Interviewer: An isoleucine sits in a loop of our target, a bacterial macro domain-containing protein, with glycine-rich loops and charged side chains sharing the site.

The target sequence is: MGSIEVIDADITTLRVDAIVNAANERLRGGGGVDGAIHRAGGPAVLEDCRRVVPDGARLPTGEAIATTAGDLPARLVVHTVGPVYAAAGDDAPALLRSCYERSLAVAAEEGCRSIAFPSISTGIYGYPVDDASRIAMDVLTAHVDAGQEPSVVTMCCFGEDDRAVYQQALEDLRTG

The starting minibinder is: IEKYDFTGLSPEERVRLYREIYRKYFERLKDPGVSKEERREIGRYVLDTYDDAAPGLTAEDDAAVREVLKEAYR

Co-folded model of the target and the binder:
């Protein structure tokens, strides 16, 4: 029986099979949740990122790829590259949807039963959180309702304001 | 466009340099003579270099960078 939960927590502390990283296309670390994941996971995470996306290569926007979680409590990190909202224009919704769908697929391929997501693209990448939350919850609720693995899904927000927005998006889908 | 070298800088120096970069390019983007190609180049550069300073950046820095990106891709 699958589940979806929205929480306000530090994603790097979660004991789940996979945590998702809002990564850049080079997979070399950054700010926000990306920086926190690399700090908590230690150098093994970056080393594995260099293996899967070598210098000169890019993980395309909307794609996802797994690495070791290093020192994190999670088993894996699934890195996904969300759209830069201003740059993506009309493509932004489809690209953000792809981040959630591809991350779920990658985690399933790795045998994960549980997965936690950050708020993809809503930080420096500028995606309006109201719009992003609706896309995220549409994908995640459809996934859980279809009985697919990972069956235990967490939307892990930073701050109560974002948690409330994602929670409202979830409730809107469950009442319609 | 002019590019900057972060090699050997401390975390604090990286933050100060990045602030100079995104402030400089925000002002540059206000110039109506800047071509669309240069605007896109600036946007990509500001975003690409964000990661060099990111561990030390604040929410205020993030908001400012988002305004730069809006202008670059306008």
């Amino acid at each position: 029986m699958g589940s979806i939960e929205v929480i306000d927590a530090d994603i790097t502390t979660l004991r789940v099979d996979a945590i998702v990283n809002a990564a850049n296309e080079r997979l070399r670390g950054g700010g926000g949740v990306d920086g926190a994941i690399h700090r908590a996971g230690g150098p093994a995470v970056l080393e594995d990122c260099r293996r899967v996306v070598p210098d000169g290569a890019r993980l395309p926007t909307g794609e996802a790829i797994a690495t070791t979680a290093g020192d994190l409590p999670a088993r894996l990190v699934v890195h996904t590259v969300g759209p830069v909202y201003a740059a993506a224009g009309d493509d932004a919704p489809a690209l953000l949807r792809s981040c959630y769908e591809r991350s779920l697929a990658v985690a399933a391929e790795e045998g994960c039963r549980s997965i936690a997501f950050p708020s993809i693209s809503t930080g420096i990448y500028g995606y309006p959180v109201d719009d992003a939350s609706r896309i995220a919850m549409d994908v995640l609720t459809a996934h859980v309702d279809a009985g697919q693995e990972p069956s235990v899904v967490t939307m892990c927000c930073f701050g109560e304001d974002d948690r409330a927005v994602y929670q409202q998006a979830l409730e809107d889908l469950r009442t319609g | 466009i002019e590019k900057y070298d972060f090699t050997g800088l401390s975390p604090e120096e990286r933050v100060r340099l990045y602030r100079e970069i995104y402030r400089k390019y925000f002002e540059r983007l206000k110039d109506p003579g800047v071509s669309k190609e240069e605007r896109r180049e600036i946007g990509r550069y500001v975003l690409d270099t964000y990661d060099d300073a990111a561990p030390g950046l604040t929410a205020e820095d993030d908001a400012a960078v988002r305004e730069v990106l809006k202008e670059a891709y306008r």

How do they meet?

Designer: The binder's second and third helices gather around that isoleucine, Ile124. The second also forms salt bridges with the target's Glu25 and Arg26. Every structure and binding effect here is computed, not measured.

Interviewer: Is the binder's Asp48→Glu variant likely to gain or lose affinity?

Designer: Likely neither. The longer acid only grazes target Arg26, losing that salt bridge, and binder Arg44 loses its bridge to Glu25. Those losses don't explain the unchanged outcome. The starting design remains our template.

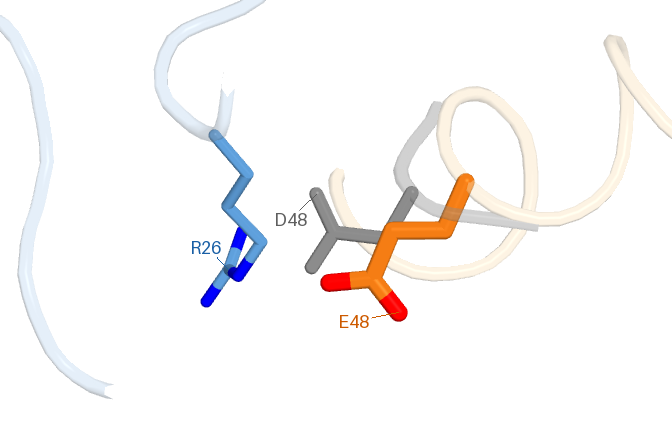
Asp48→Glu beside Arg26, with the old side chain gray, the new one orange and target residues blue. Each close-up shows one of several predicted models, with close polar atoms joined by dashes; some don't hold up in repeat predictions, and the text doesn't count them.

Interviewer: Does Tyr22→Phe help or harm?

Designer: It's predicted to help, and becomes the template. Neither ring, in the first helix, steadily touches the target, so removing the hydroxyl presumably acts indirectly. Binder Asp52 gains a salt bridge to Arg26, while binder Leu47 leaves Val84.

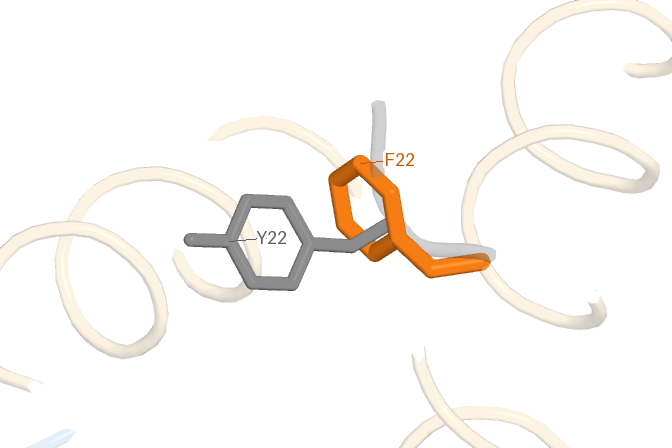
Tyr22→Phe, with no target residue close enough to show.

Interviewer: Does Leu47→Gly improve binding?

Designer: No, predicted binding is far worse. Leucine rests against target Tyr125; with glycine, the binder has no reliable placement. Glycine removes that hydrophobic surface and may also loosen the second helix.

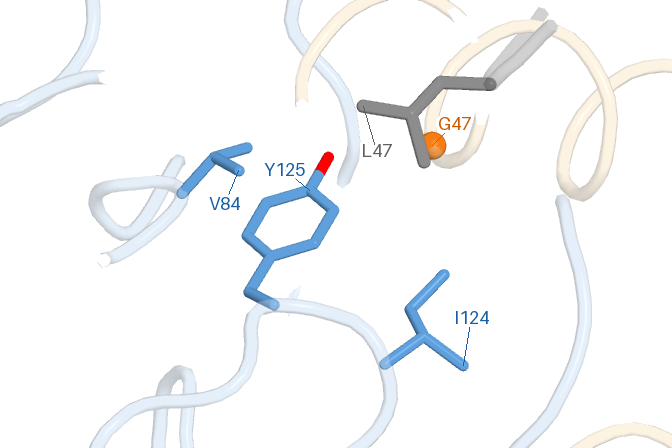
Leu47→Gly near target Val84, Ile124 and Tyr125.

Interviewer: Which way does affinity go with Gly33→Ser/Thr49→Ser?

Designer: Likely up, and both mutations join the template. Neither position, one in a loop and one in the second helix, holds a target contact before or after. The contacts don't explain the gain, and neither serine can be credited alone.

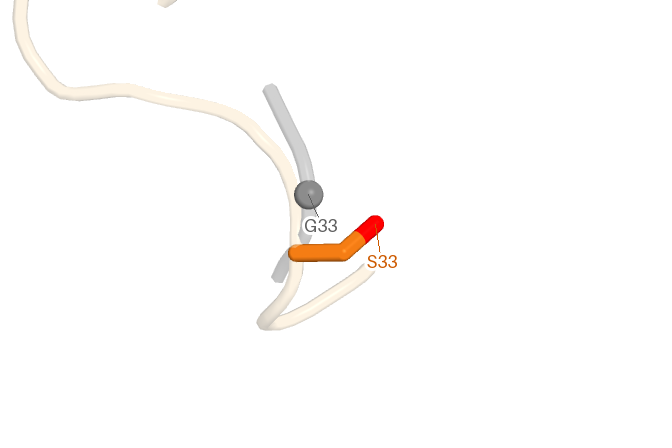
Gly33→Ser, with no target residue in range.

Interviewer: Tell me plainly what Tyr50→Phe/Leu69→Arg does.

Designer: It harms predicted binding badly. Tyr50 lies against Ile124, and Leu69 brushes Val84, Ala86 and Ile124; the variant finds no dependable arrangement. A charge beside that nonpolar patch may be costly, but the missing hydroxyl could matter too.

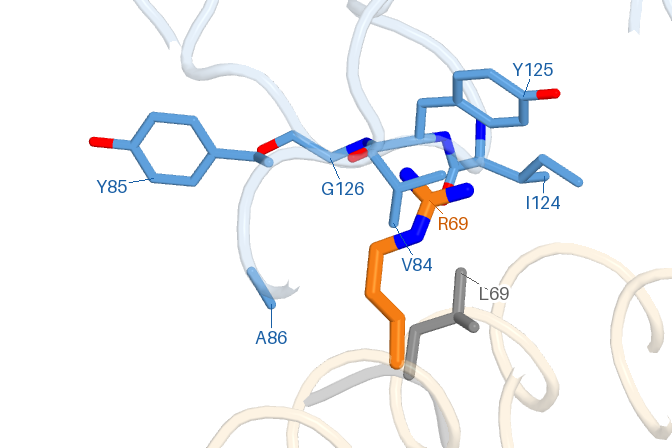
Leu69→Arg overlaid on the earlier design's pose, near target Val84, Tyr85, Ala86, Ile124, Tyr125 and Gly126.

Interviewer: Is binding better with Glu37→Ala?

Designer: No, the prediction is roughly neutral, so the template stands. Neither side chain at this second-helix position engages the target, which suggests the charge is dispensable.

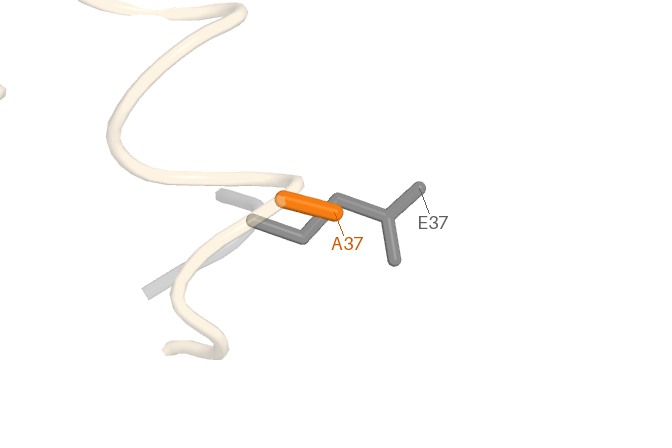
Glu37→Ala, with no target residue nearby.

Interviewer: Would Val68→Leu gain or lose affinity?

Designer: Affinity probably holds, and the template keeps valine. The larger hydrophobic side chain in the third helix makes no lasting target contact, just like the smaller one.

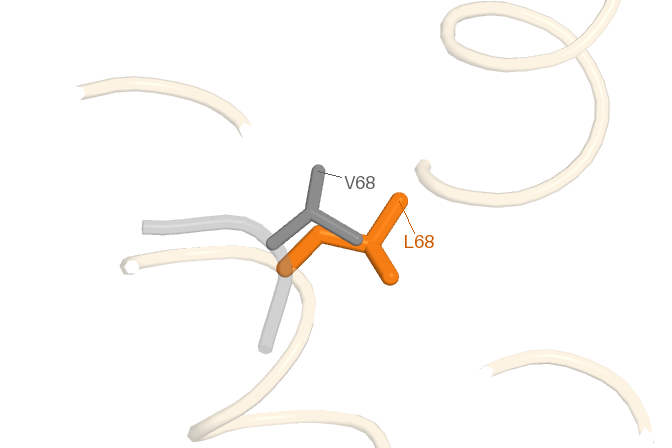
Val68→Leu, with no target residue close enough to draw.

Interviewer: Is Asp62→Leu a help or a harm?

Designer: A predicted harm. Both side chains touch Ile124. Binder Leu47 gains contact there too, and binder Arg66 hydrogen-bonds to Gly123's backbone, but binder Asp51 loses its packing against Asn24. Perhaps the binder shifts; a greasier neighbor for Ile124 isn't automatically better.

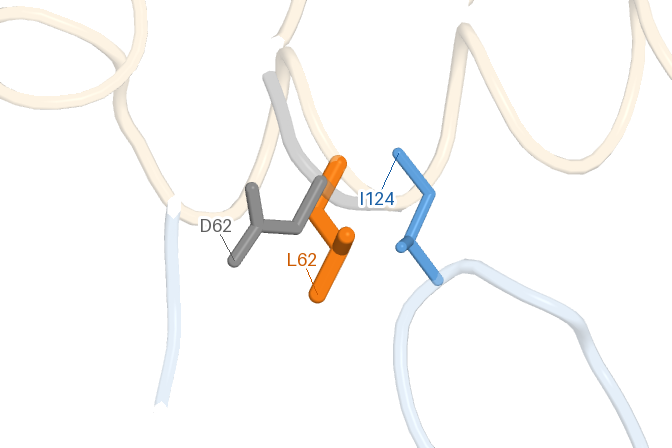
Asp62→Leu beside target Ile124.

Interviewer: Does Tyr50→Gln/Asp52→Gln improve things?

Designer: No, modelled binding is far worse. Gln50 still meets Ile124, without an aromatic face, and neutral Gln52 gives up the Arg26 salt bridge. The Arg44–Glu25 bridge and binder Asp48's backbone hydrogen bond to Arg26 also go. Either mutation could be responsible.

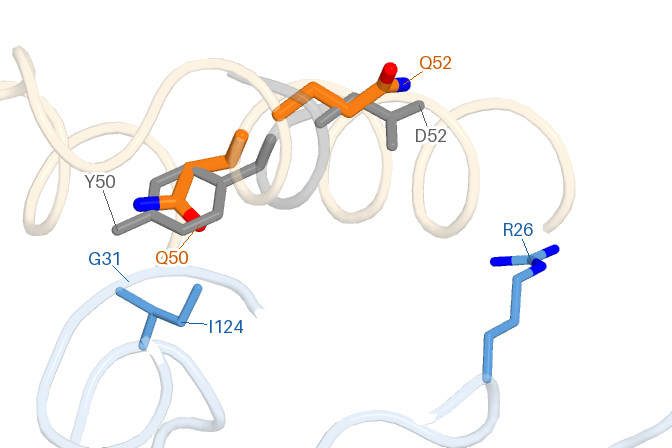
Tyr50→Gln/Asp52→Gln with target Arg26, Gly31 and Ile124.

Interviewer: What happens to affinity with Asp52→Leu/Tyr73→Ala?

Designer: It likely falls sharply. Leu52 cannot pair with Arg26's charge and hardly reaches it. In the third helix, Tyr73 covers target Ala86 and Ala87, whereas alanine reaches only Ala86. Asp48 also loses its bridge to target Arg58, so the cost may be shared.

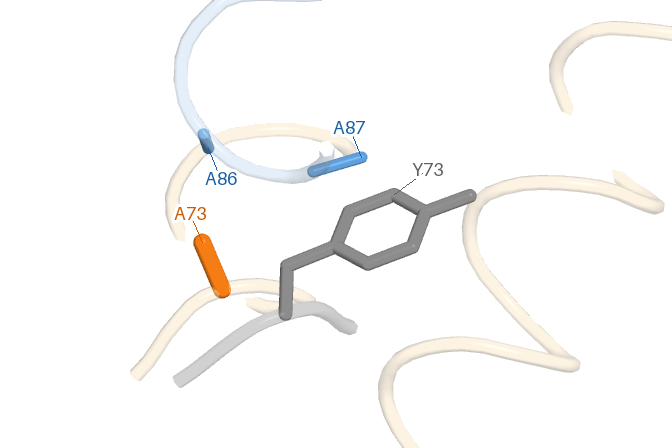
Tyr73→Ala beside target Ala86 and Ala87.

Interviewer: Does Arg44→Glu/Asp62→Met help or hurt?

Designer: It's expected to hurt greatly. Arg44 pairs with Glu25 but sits near the like-charged Arg58. Glutamate forfeits that pairing and only skims Arg58. Met62 still touches Ile124, while Asp48 loses its Arg58 bridge and some Arg26 contacts. The charge reversal plausibly disturbs this network, though methionine may contribute.

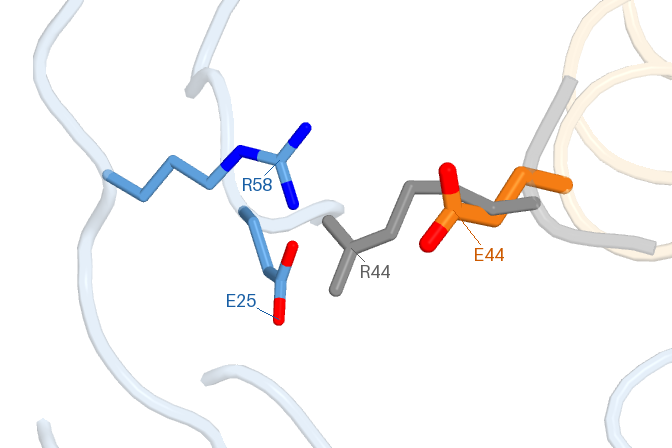
Arg44→Glu with target Glu25 and Arg58.

Interviewer: Is Tyr50→Asn/Asp51→Ile an improvement?

Designer: No, it's computed to bind far worse. The short asparagine scarcely reaches Ile124. Asp51 hydrogen-bonds to Asn24 and nestles against Gly30; isoleucine touches Asn24 and Arg26 but cannot make that bond. The Arg44–Glu25 bridge disappears as well, so both packing and polar contacts suffer.

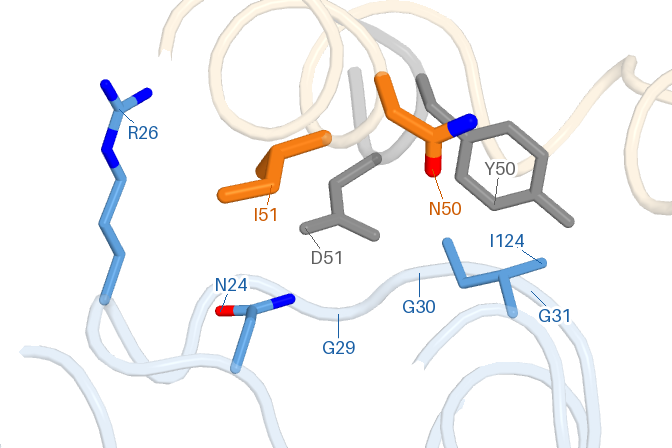
Tyr50→Asn/Asp51→Ile among target Asn24, Arg26, Gly29, Gly30, Gly31 and Ile124.

Interviewer: Does Leu47→Met/Asp51→Arg gain or lose affinity?

Designer: It likely loses a great deal. The template's contacts at Tyr125, Asn24 and Gly30 give way to an uncertain placement. A long, positive side chain may fit poorly near Arg26, but I can't separate its effect from methionine's.

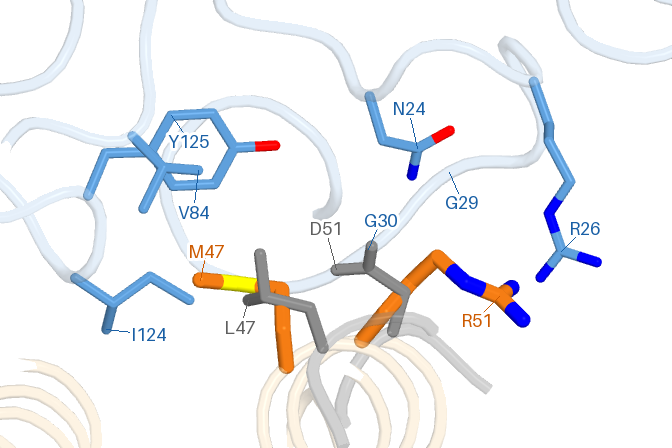
Leu47→Met/Asp51→Arg near target Asn24, Arg26, Gly29, Gly30, Val84, Ile124 and Tyr125.

Interviewer: And Lys70→His/Tyr73→Trp, help or harm?

Designer: Harm, by prediction. Histidine loses lysine's glancing contact with Ala86, while tryptophan covers the same alanines as tyrosine. The larger ring finds no new partner, though the contacts don't clearly explain the drop.

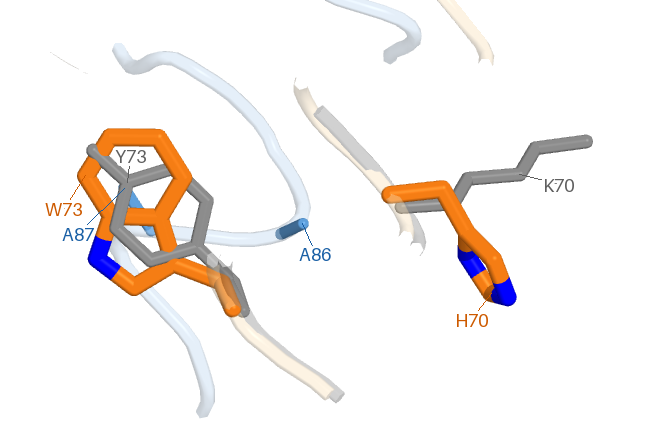
Lys70→His/Tyr73→Trp beside target Ala86 and Ala87.

Interviewer: Does Tyr4→Phe/Asp51→Trp improve binding?

Designer: No, expected binding is worse. Position 4, in a loop, stays clear of the target. Trp51 still touches Asn24 and Gly30 and extends to Ile124 and Tyr125, but drops the Asn24 hydrogen bond. Broader contact may not replace that bond, although Phe4's effect is unknown.

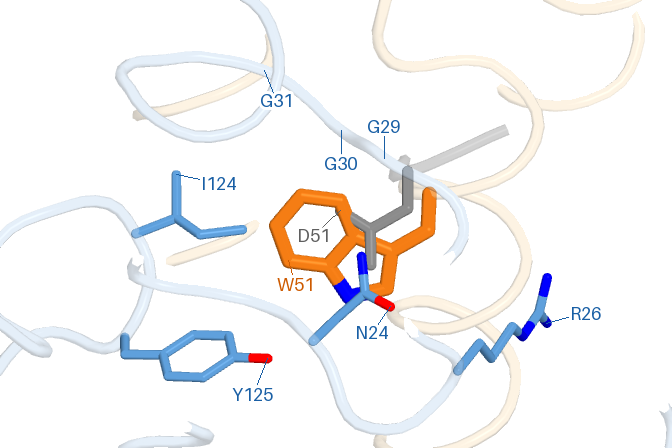
Asp51→Trp among target Asn24, Arg26, Gly29, Gly30, Gly31, Ile124 and Tyr125.

Interviewer: How would you assess Val65→Ile/Val68→Leu?

Designer: It's likely to gain affinity, and both mutations enter the template. Position 65 sits against Ile124 before and after, and isoleucine's extra carbon may fill the space better. Leu68 stays off the target and was neutral alone, which points to Ile65, though the two might cooperate.

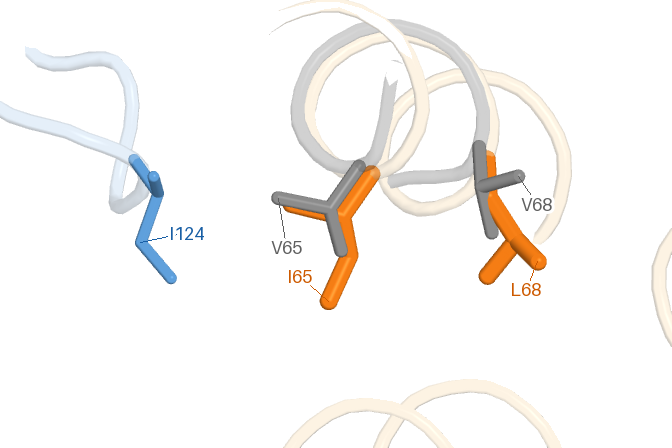
Val65→Ile/Val68→Leu with target Ile124.

Interviewer: Does Arg44→Lys help or harm?

Designer: Neither, really, in the prediction, so arginine stays. Lysine keeps both the Glu25 salt bridge and the closeness to Arg58. Positive charge seems to matter more here than the group carrying it.

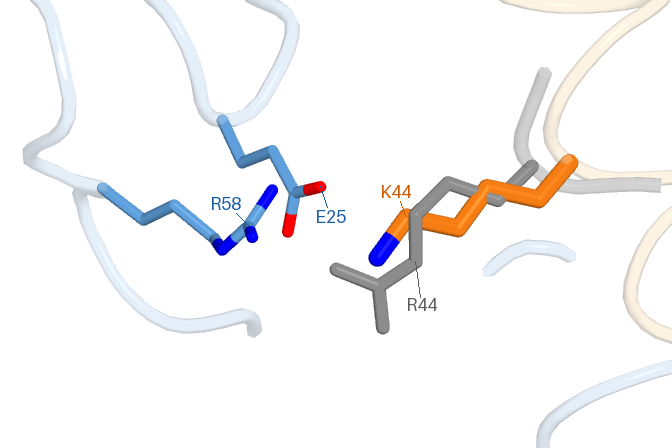
Arg44→Lys with target Glu25 and Arg58.

Interviewer: Is binding improved by Phe22→Tyr/Asp62→Glu?

Designer: No, it's predicted to be far worse. Tyr22 remains off the target, and Glu62 still touches Ile124. Leu47 regains Val84, but Asp48 loses its Arg58 bridge and Asp51 its packing against Asn24. Undoing the earlier helpful mutation probably contributes, and the longer acid may too.

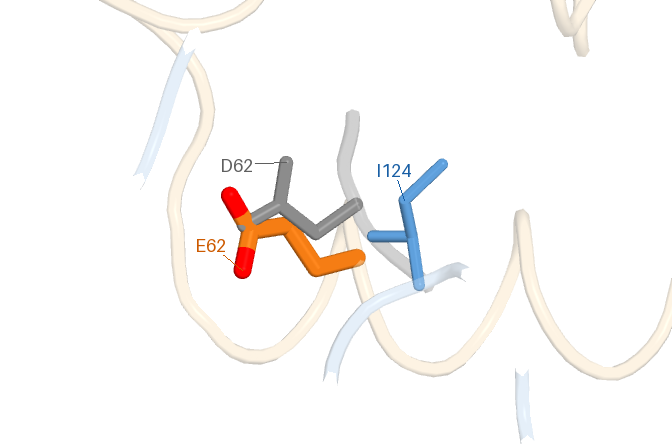
Asp62→Glu beside target Ile124.

Interviewer: Which design comes out best overall?

Designer: The template carrying Tyr22→Phe/Gly33→Ser/Thr49→Ser/Val65→Ile/Val68→Leu. It's predicted to bind far better than the start, with a confidently modelled interface, yet among those mutations only Ile65 steadily touches the target.

Its sequence is: IEKYDFTGLSPEERVRLYREIFRKYFERLKDPSVSKEERREIGRYVLDSYDDAAPGLTAEDDAAIRELLKEAYR

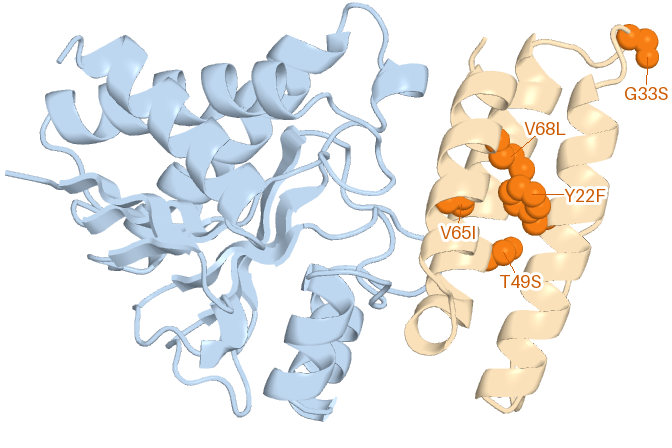
The final complex, with the target pale blue, the binder pale orange and side chains that differ from the start as orange spheres.

Interviewer: So what does this target want from a binder?

Designer: The predictions favor enclosing target Ile124 with binder Tyr50, Asp62, Ile65 and Arg66, while Leu47 meets Tyr125 and Tyr73 covers Ala86 and Ala87. On the polar side, they favor arginine or lysine at 44 for Glu25, and short acids elsewhere: Asp48 for Arg26 and Arg58, Asp51 for Asn24, and Asp52 for Arg26. Away from the interface, they prefer phenylalanine at 22.

They disfavor glycine at 47 and leucine at 62. Variants that replace Tyr50, Asp51, Asp52 or Tyr73, make position 44 negative or put arginine at 69 also fare poorly, though those come from paired mutations. The modelled lesson is to refine the hydrophobic fit around Ile124 in small steps, and avoid trading the polar contacts for bulk.